A tyrosine on an exposed loop lay at the centre of this site, surrounded by CDR and framework side chains of the starting nanobody. It belonged to the target, a YdhG-like domain-containing protein from Chryseobacterium.

Target sequence: MENTFKNIDDYILLFPINVQKRFIGLRKAIHSQVPNLEEYISYQMPAFKYKGKPLVYFAGYKKHIGFYPGAEGIKNFEKDFEERNYKFSKGAVQFPIDEDIPLDLVNKIVAFRITEIEQKKS

Starting nanobody: QLQLVESGGGLVQAGGSMRLSCAASRNIADMVVGWHRQAPGKQRELVAKIGDGITGYADSVKGRFTISRDNTKNTVYLQMNSLKVEDTAVYYCAALDFYLLREYWGQGTQVTVSS

Predicted complex (target, then binder):
């Protein structure tokens, strides 16, 4: 199958069933904080906009799911990542692909990012 | 601000090779950089990407195109071998900064493959 897809539904279908379920849960968690987030695909990765501004990205890899909430979305949650032994960098955190996604933590990170976007004047 | 400038495009014979360069105005080592292309009447498509320890390619170019990065020169390359007429397009360099969650785009360079 050609690796060109137009939406998150098509992206998810590229993965094994167990990974699809995790992506569906992650997608729902991202949406849970506000209604009507805009979904799109950027660099072959699922992406979300809030009020026209990038909110978060995620992507599946061989051994992990990458979650990209921006610099402050990482910095303000470093202790949570350390306690769970997640690998992370300035703009990314890795969730092991064979483990449940920490949906409560994702909710907190997304809520933080929404507040950050709302506090910045356009 | 980040500026991206593509170069290396032009006219090339089918079966030939060409190398595109994307020069960045500052360090892009922490970004995902991609080459996109848009043929006449077609939607723009991601051709290759590099960043976060991975490379990825569209199926239509696997085995023929290679993306690489020289961080000391803030430059990303697209080596295109075994070119086909259907590779004719405007090629755009783009970068995604996961730190700031911002996308930056170059102006594009034309690649024309003649039969």
């Amino acid at each position: 199958m050609e690796n060109t897809f137009k939406n998150i539904d098509d992206y998810i279908l590229l993965f094994p069933i167990n990974v699809q379920k995790r992506f569906i849960g992650l997608r729902k968690a991202i949406h849970s904080q506000v209604p009507n987030l805009e979904e799109y695909i950027s660099y072959q990765m699922p992406a979300f906009k809030y009020k026209g501004k990038p909110l978060v990205y995620f992507a599946g890899y061989k051994k992990h799911i990458g979650f990209y909430p921006g610099a402050e979305g990482i910095k303000n949650f470093e202790k949570d990542f350390e306690e769970r032994n997640y690998k992370f960098s300035k703009g990314a955190v890795q969730f092991p692909i064979d483990e449940d996604i920490p949906l409560d933590l994702v909710n907190k990170i997304v809520a933080f990012r929404i507040t950050e976007i709302e506090q910045k004047k356009s | 601000q980040l500026q991206l400038v593509e170069s290396g495009g032009g006219l090339v014979q089918a079966g030939g090779s060409m190398r595109l360069s994307c020069a960045a105005s500052r360090n892009i080592a922490d970004m995902v950089v991609g080459w996109h292309r848009q043929a006449p009447g077609k939607q723009r498509e991601l051709v290759a990407k590099i960043g976060d320890g991975i490379t990825g390619y569209a199926d239509s170019v696997k085995g023929r195109f290679t993306i690489s990065r020289d961080n000391t020169k803030n430059t990303v390359y697209l080596q295109m071998n075994s070119l086909k007429v259907e590779d004719t397009a405007v090629y755009y360099c783009a970068a995604l900064d996961f730190y700031l969650l911002r996308e930056y785009w170059g102006q594009g360079t034309q690649v024309t493959v003649s039969s």

Nothing was tested at the bench, so all structures and binding effects are computed predictions. Numbering is sequential along each chain and follows no antibody scheme.

That tyrosine was Y43. Beyond it, the binder's CDR3 reached across the target's strand residues M45, Y57 and Y68. Each round made one mutation in the baseline, the best design up to that point.

In the first round, L96Y sent predicted affinity down. The CDR3 leucine had rested against the target's Y43 and Y57, and with tyrosine there the complex could not be modelled reliably. A large, rigid ring may simply not have fitted.

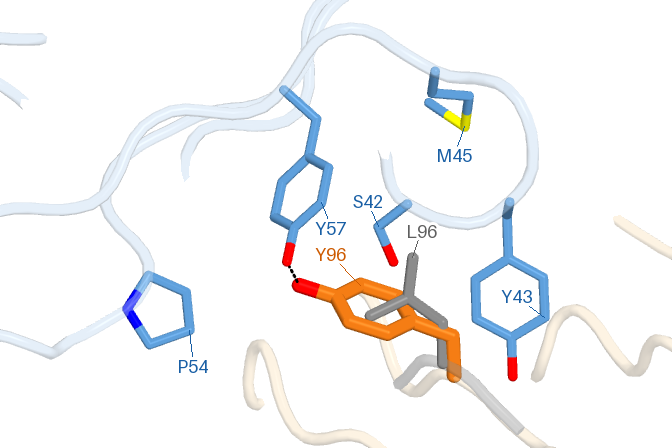
L96Y near target Y43 and Y57, with the old side chain in gray, the new one in orange and target residues in blue. These views use one predicted model apiece and draw its polar contacts as dashes; the text follows the consensus of the predictions, so the two can differ.

The binder with L96V was predicted to underperform the baseline. It too lacked a trustworthy pose. Since both a larger and a smaller residue lost ground, leucine's reach and shape probably suited this spot, and L96 stayed.

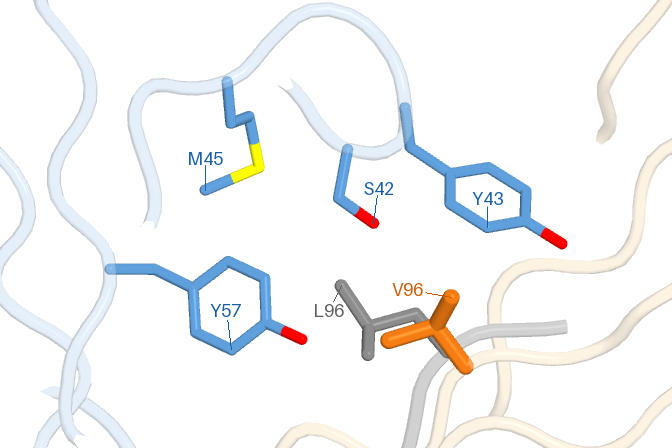
L96V beside target Y43, M45 and Y57.

With V32L, the binder was predicted to grip the target better. In CDR1, valine had touched only the target's Y43, whereas leucine also reached M45. The extra carbon plausibly buried more nonpolar surface, and this design became the baseline.

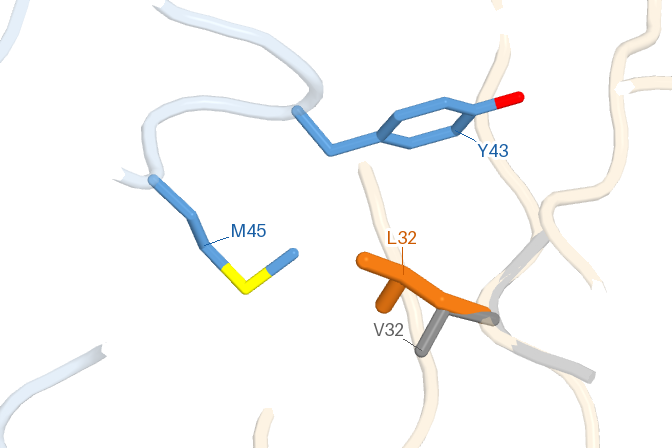
V32L with target Y43 and M45.

For G51H, computed affinity went up, and the mutation was carried forward. The CDR2 glycine had made no lasting contact, but histidine lay against the target's Y68. That packing apparently outweighed the loss of hydrogen bonds from binder D52, A95 and E103 to target Y68, Y43 and S42, respectively. E103 now bonded to Y43 instead.

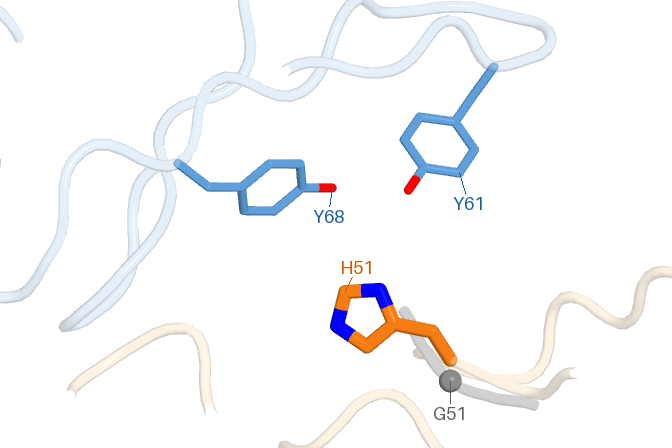
G51H with target Y61 and Y68.

The binder with E103D roughly matched the baseline in predicted binding. Aspartate kept both the hydrogen bond and the packing with the target's Y43, suggesting that a carboxylate could serve at either length in this CDR3 position. The baseline kept glutamate.

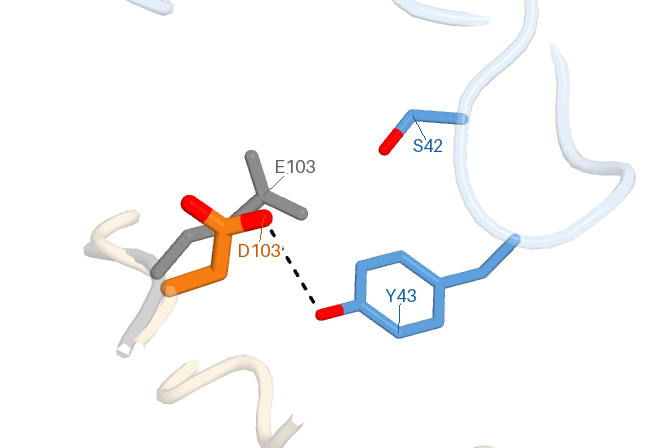
E103D beside target S42 and Y43.

With H51D, the modelled grip on the target was far worse. Aspartate only grazed the target's Y61 and Y68, and binder E103 switched its hydrogen bond from target Y43 back to S42. A short, charged group is costly to strip of water, and it probably offered little in place of histidine's ring against Y68.

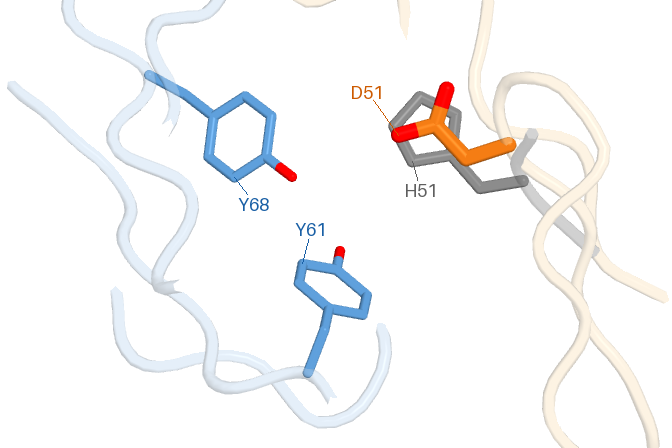
H51D near target Y61 and Y68.

E103M lowered predicted affinity. Methionine still leaned on the target's Y43 but gave up the hydrogen bond. The backbone of binder G34 gained a bond to Y43 and binder K49 met target M1, while binder D59 came near the like-charged target E2. The missing polar contact was the likeliest cost, perhaps compounded by that repulsion.

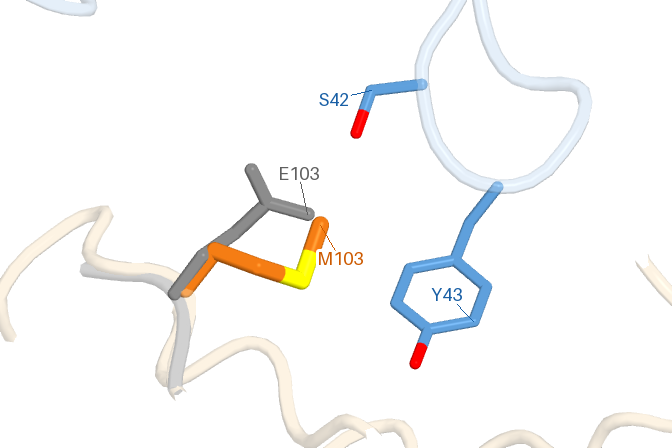
E103M with target S42 and Y43.

The binder with K49M was predicted to fall far short of the baseline. The CDR2 lysine had lain along the target's Y43 and donated a hydrogen bond to its backbone. Methionine, which has no side-chain donor, scarcely reached Y43, and binder E103 lost its bond to that residue too. The lysine's amine therefore seemed to help anchor the target loop.

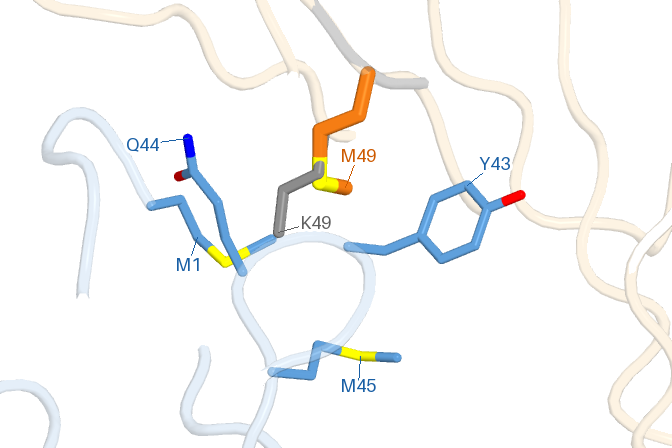
K49M near target Y43, Q44 and M45.

With E103L, the binder was expected to hold the target far less well. Leucine kept the packing against target Y43 without the hydrogen bond, and new backbone bonds to Y43 from binder G34 and A94 did not compensate. This again pointed to a need for a polar tip, though the contacts did not show why leucine fared worse than methionine.

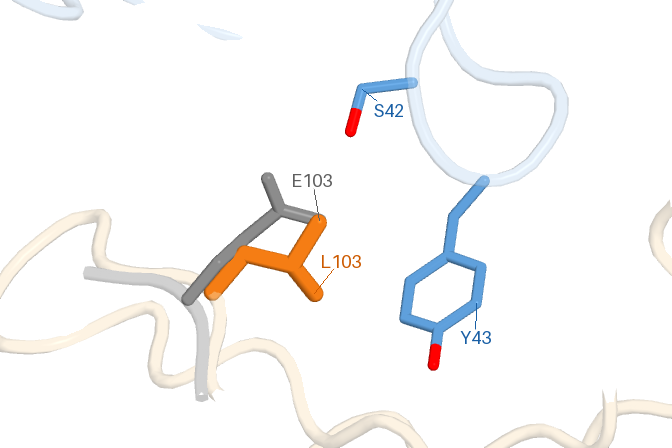
E103L beside target S42 and Y43.

For L101I, computed affinity dropped steeply. The CDR3 leucine had sat against the target's P54, Y57 and G70, and isoleucine kept these neighbours and added P69. The contacts alone did not explain the loss. Branching next to the backbone may have strained the loop or spoiled the fit.

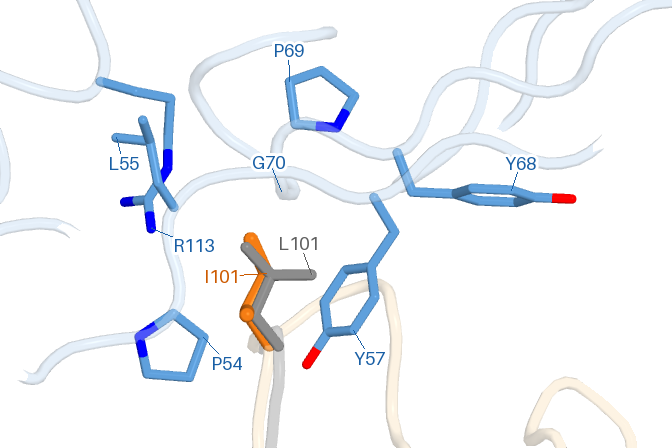
L101I among target P54, Y57, P69 and G70.

The binder with H51L trailed the baseline in predicted binding. Leucine only brushed the target's Y61 and Y68. Binder E103 traded target Y43 for S42 as its hydrogen-bond partner, and the backbone of binder A95 regained its bond to Y43. Hydrophobic bulk seemed less harmful here than aspartate's charge, but no substitute for a flat ring against Y68.

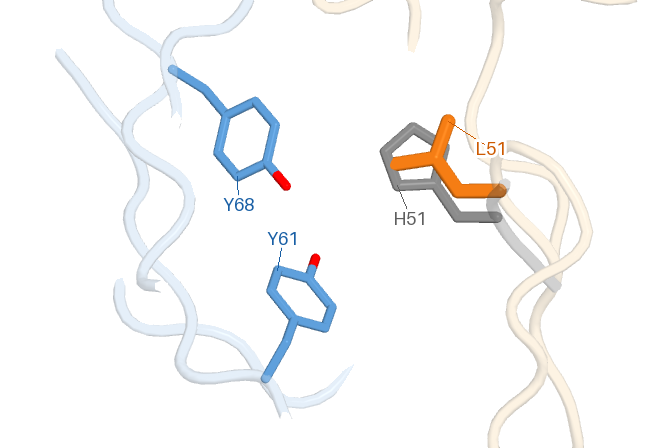
H51L with target Y61 and Y68.

With F98Y, the predicted grip was far weaker. The CDR3 phenylalanine had nestled among the target's M45, Y57 and Y68, and the mutant gave no dependable structure to compare. Tyrosine adds only a hydroxyl, so this pocket probably lacked either room or a polar partner for it.

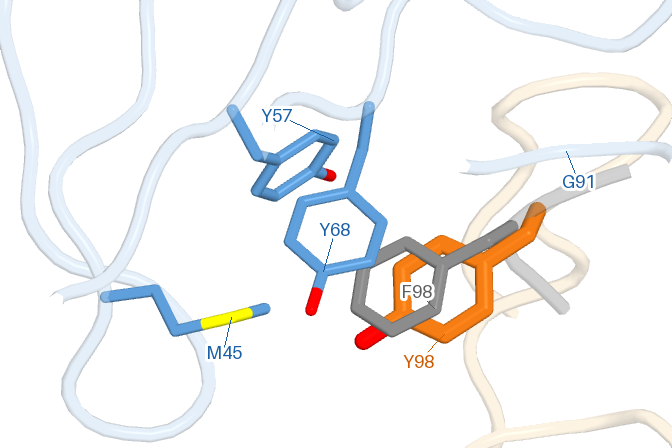
F98Y among target M45, Y57, Y68 and G91.

Y99A raised predicted affinity and joined L32 and H51 in the baseline. Alanine no longer packed against the target's A71, but it kept the backbone-to-backbone hydrogen bond with that residue and the contact with target K90. This CDR3 position appeared to work mainly through its backbone. No new contact accounted for the gain, although losing the ring may have eased crowding.

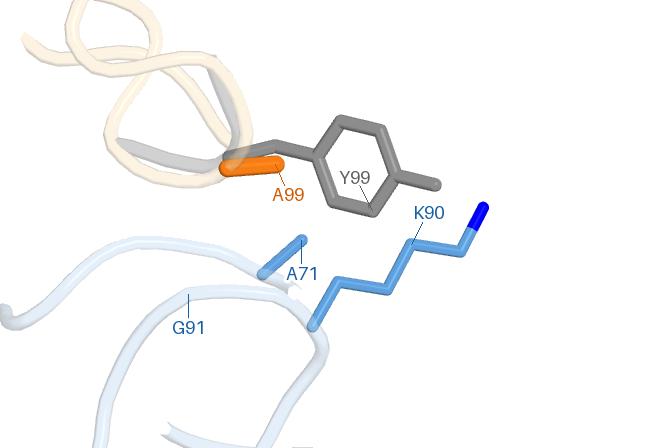
Y99A beside target A71, K90 and G91.

The binder with I28T was predicted to bind about as well as the baseline. Neither residue at this CDR1 position made a persistent contact with the target, which fitted the lack of effect. I28 was retained.

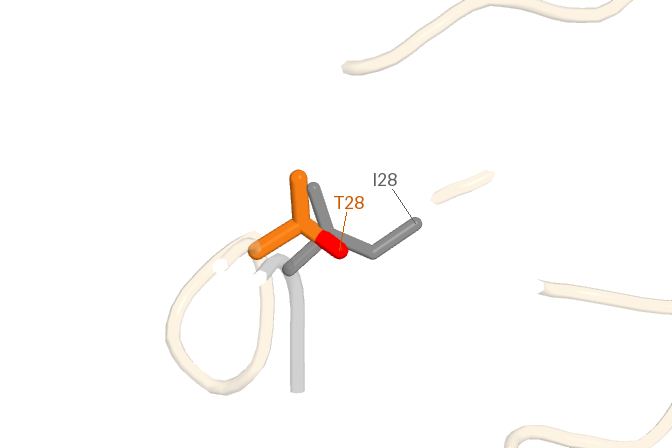
I28T, with no target residue close enough to be drawn.

With G34P, the binder's modelled hold on the target weakened. Proline pressed against the target's Y43, which the CDR1 glycine had hardly touched. However, binder L32 lost target M45, framework L46 lost target Y43, and binder D59 approached the like charge of target E2. The rigid ring may have gained its own contact by disturbing its neighbours.

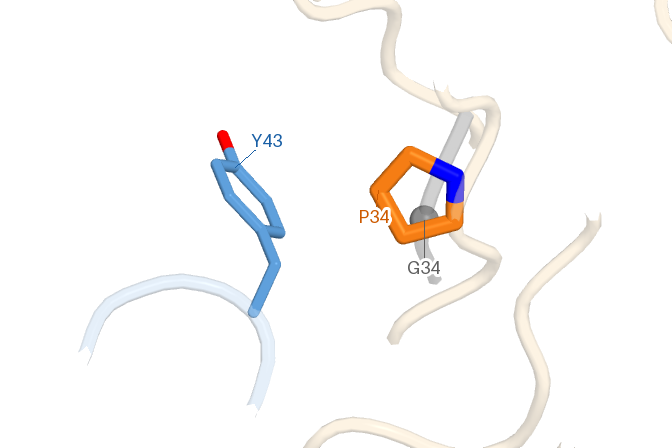
G34P next to target Y43.

For L32Y, predicted affinity fell sharply. Tyrosine preserved the packing with target Y43 and M45 and added a hydrogen bond to the Y43 backbone, while binder A94, A95 and E103 gained contacts with the same loop. But binder K49 lost its own bond to that backbone, and framework H36 and L46 came away from Y43. The larger ring seemed to displace interactions worth more than those it brought.

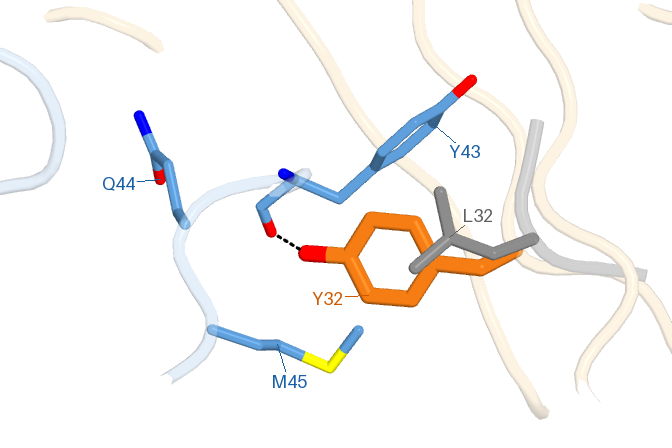
L32Y with target Y43, Q44 and M45.

The best design of the series was V32L/G51H/Y99A, which had a confidently modelled interface and was predicted to bind far better than the starting nanobody.

Final sequence: QLQLVESGGGLVQAGGSMRLSCAASRNIADMLVGWHRQAPGKQRELVAKIHDGITGYADSVKGRFTISRDNTKNTVYLQMNSLKVEDTAVYYCAALDFALLREYWGQGTQVTVSS

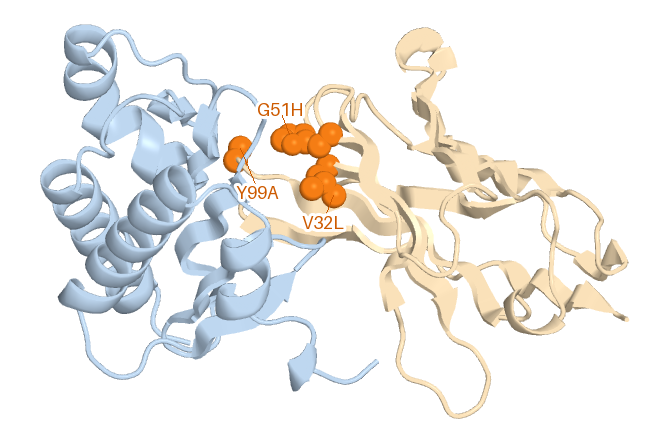
The final complex, with the target in pale blue, the binder in pale orange and the side chains changed by V32L/G51H/Y99A as orange spheres.

Taken together, the predictions favored a binder that enclosed the target's Y43 with both packing and hydrogen bonds. That meant leucines at binder positions 32 and 96, lysine at 49 for the target's backbone, and glutamate or aspartate at 103. Framework H36 and L46 completed the enclosure but were never varied. Across the neighbouring target surface, they favored histidine at 51 against Y68, phenylalanine at 98 among M45, Y57 and Y68, and leucine at 101 over P54, Y57 and G70. At 99, a small residue whose backbone bonded to target A71 was preferred to tyrosine.

The changes to avoid, by the same predictions, were tyrosine at 32, 96 or 98, β-branched replacements at 96 or 101, nonpolar residues at 49 or 103, aspartate or leucine at 51, and proline at 34. An added contact was no guarantee of better predicted binding, especially when it disturbed the arrangement around the target's Y43.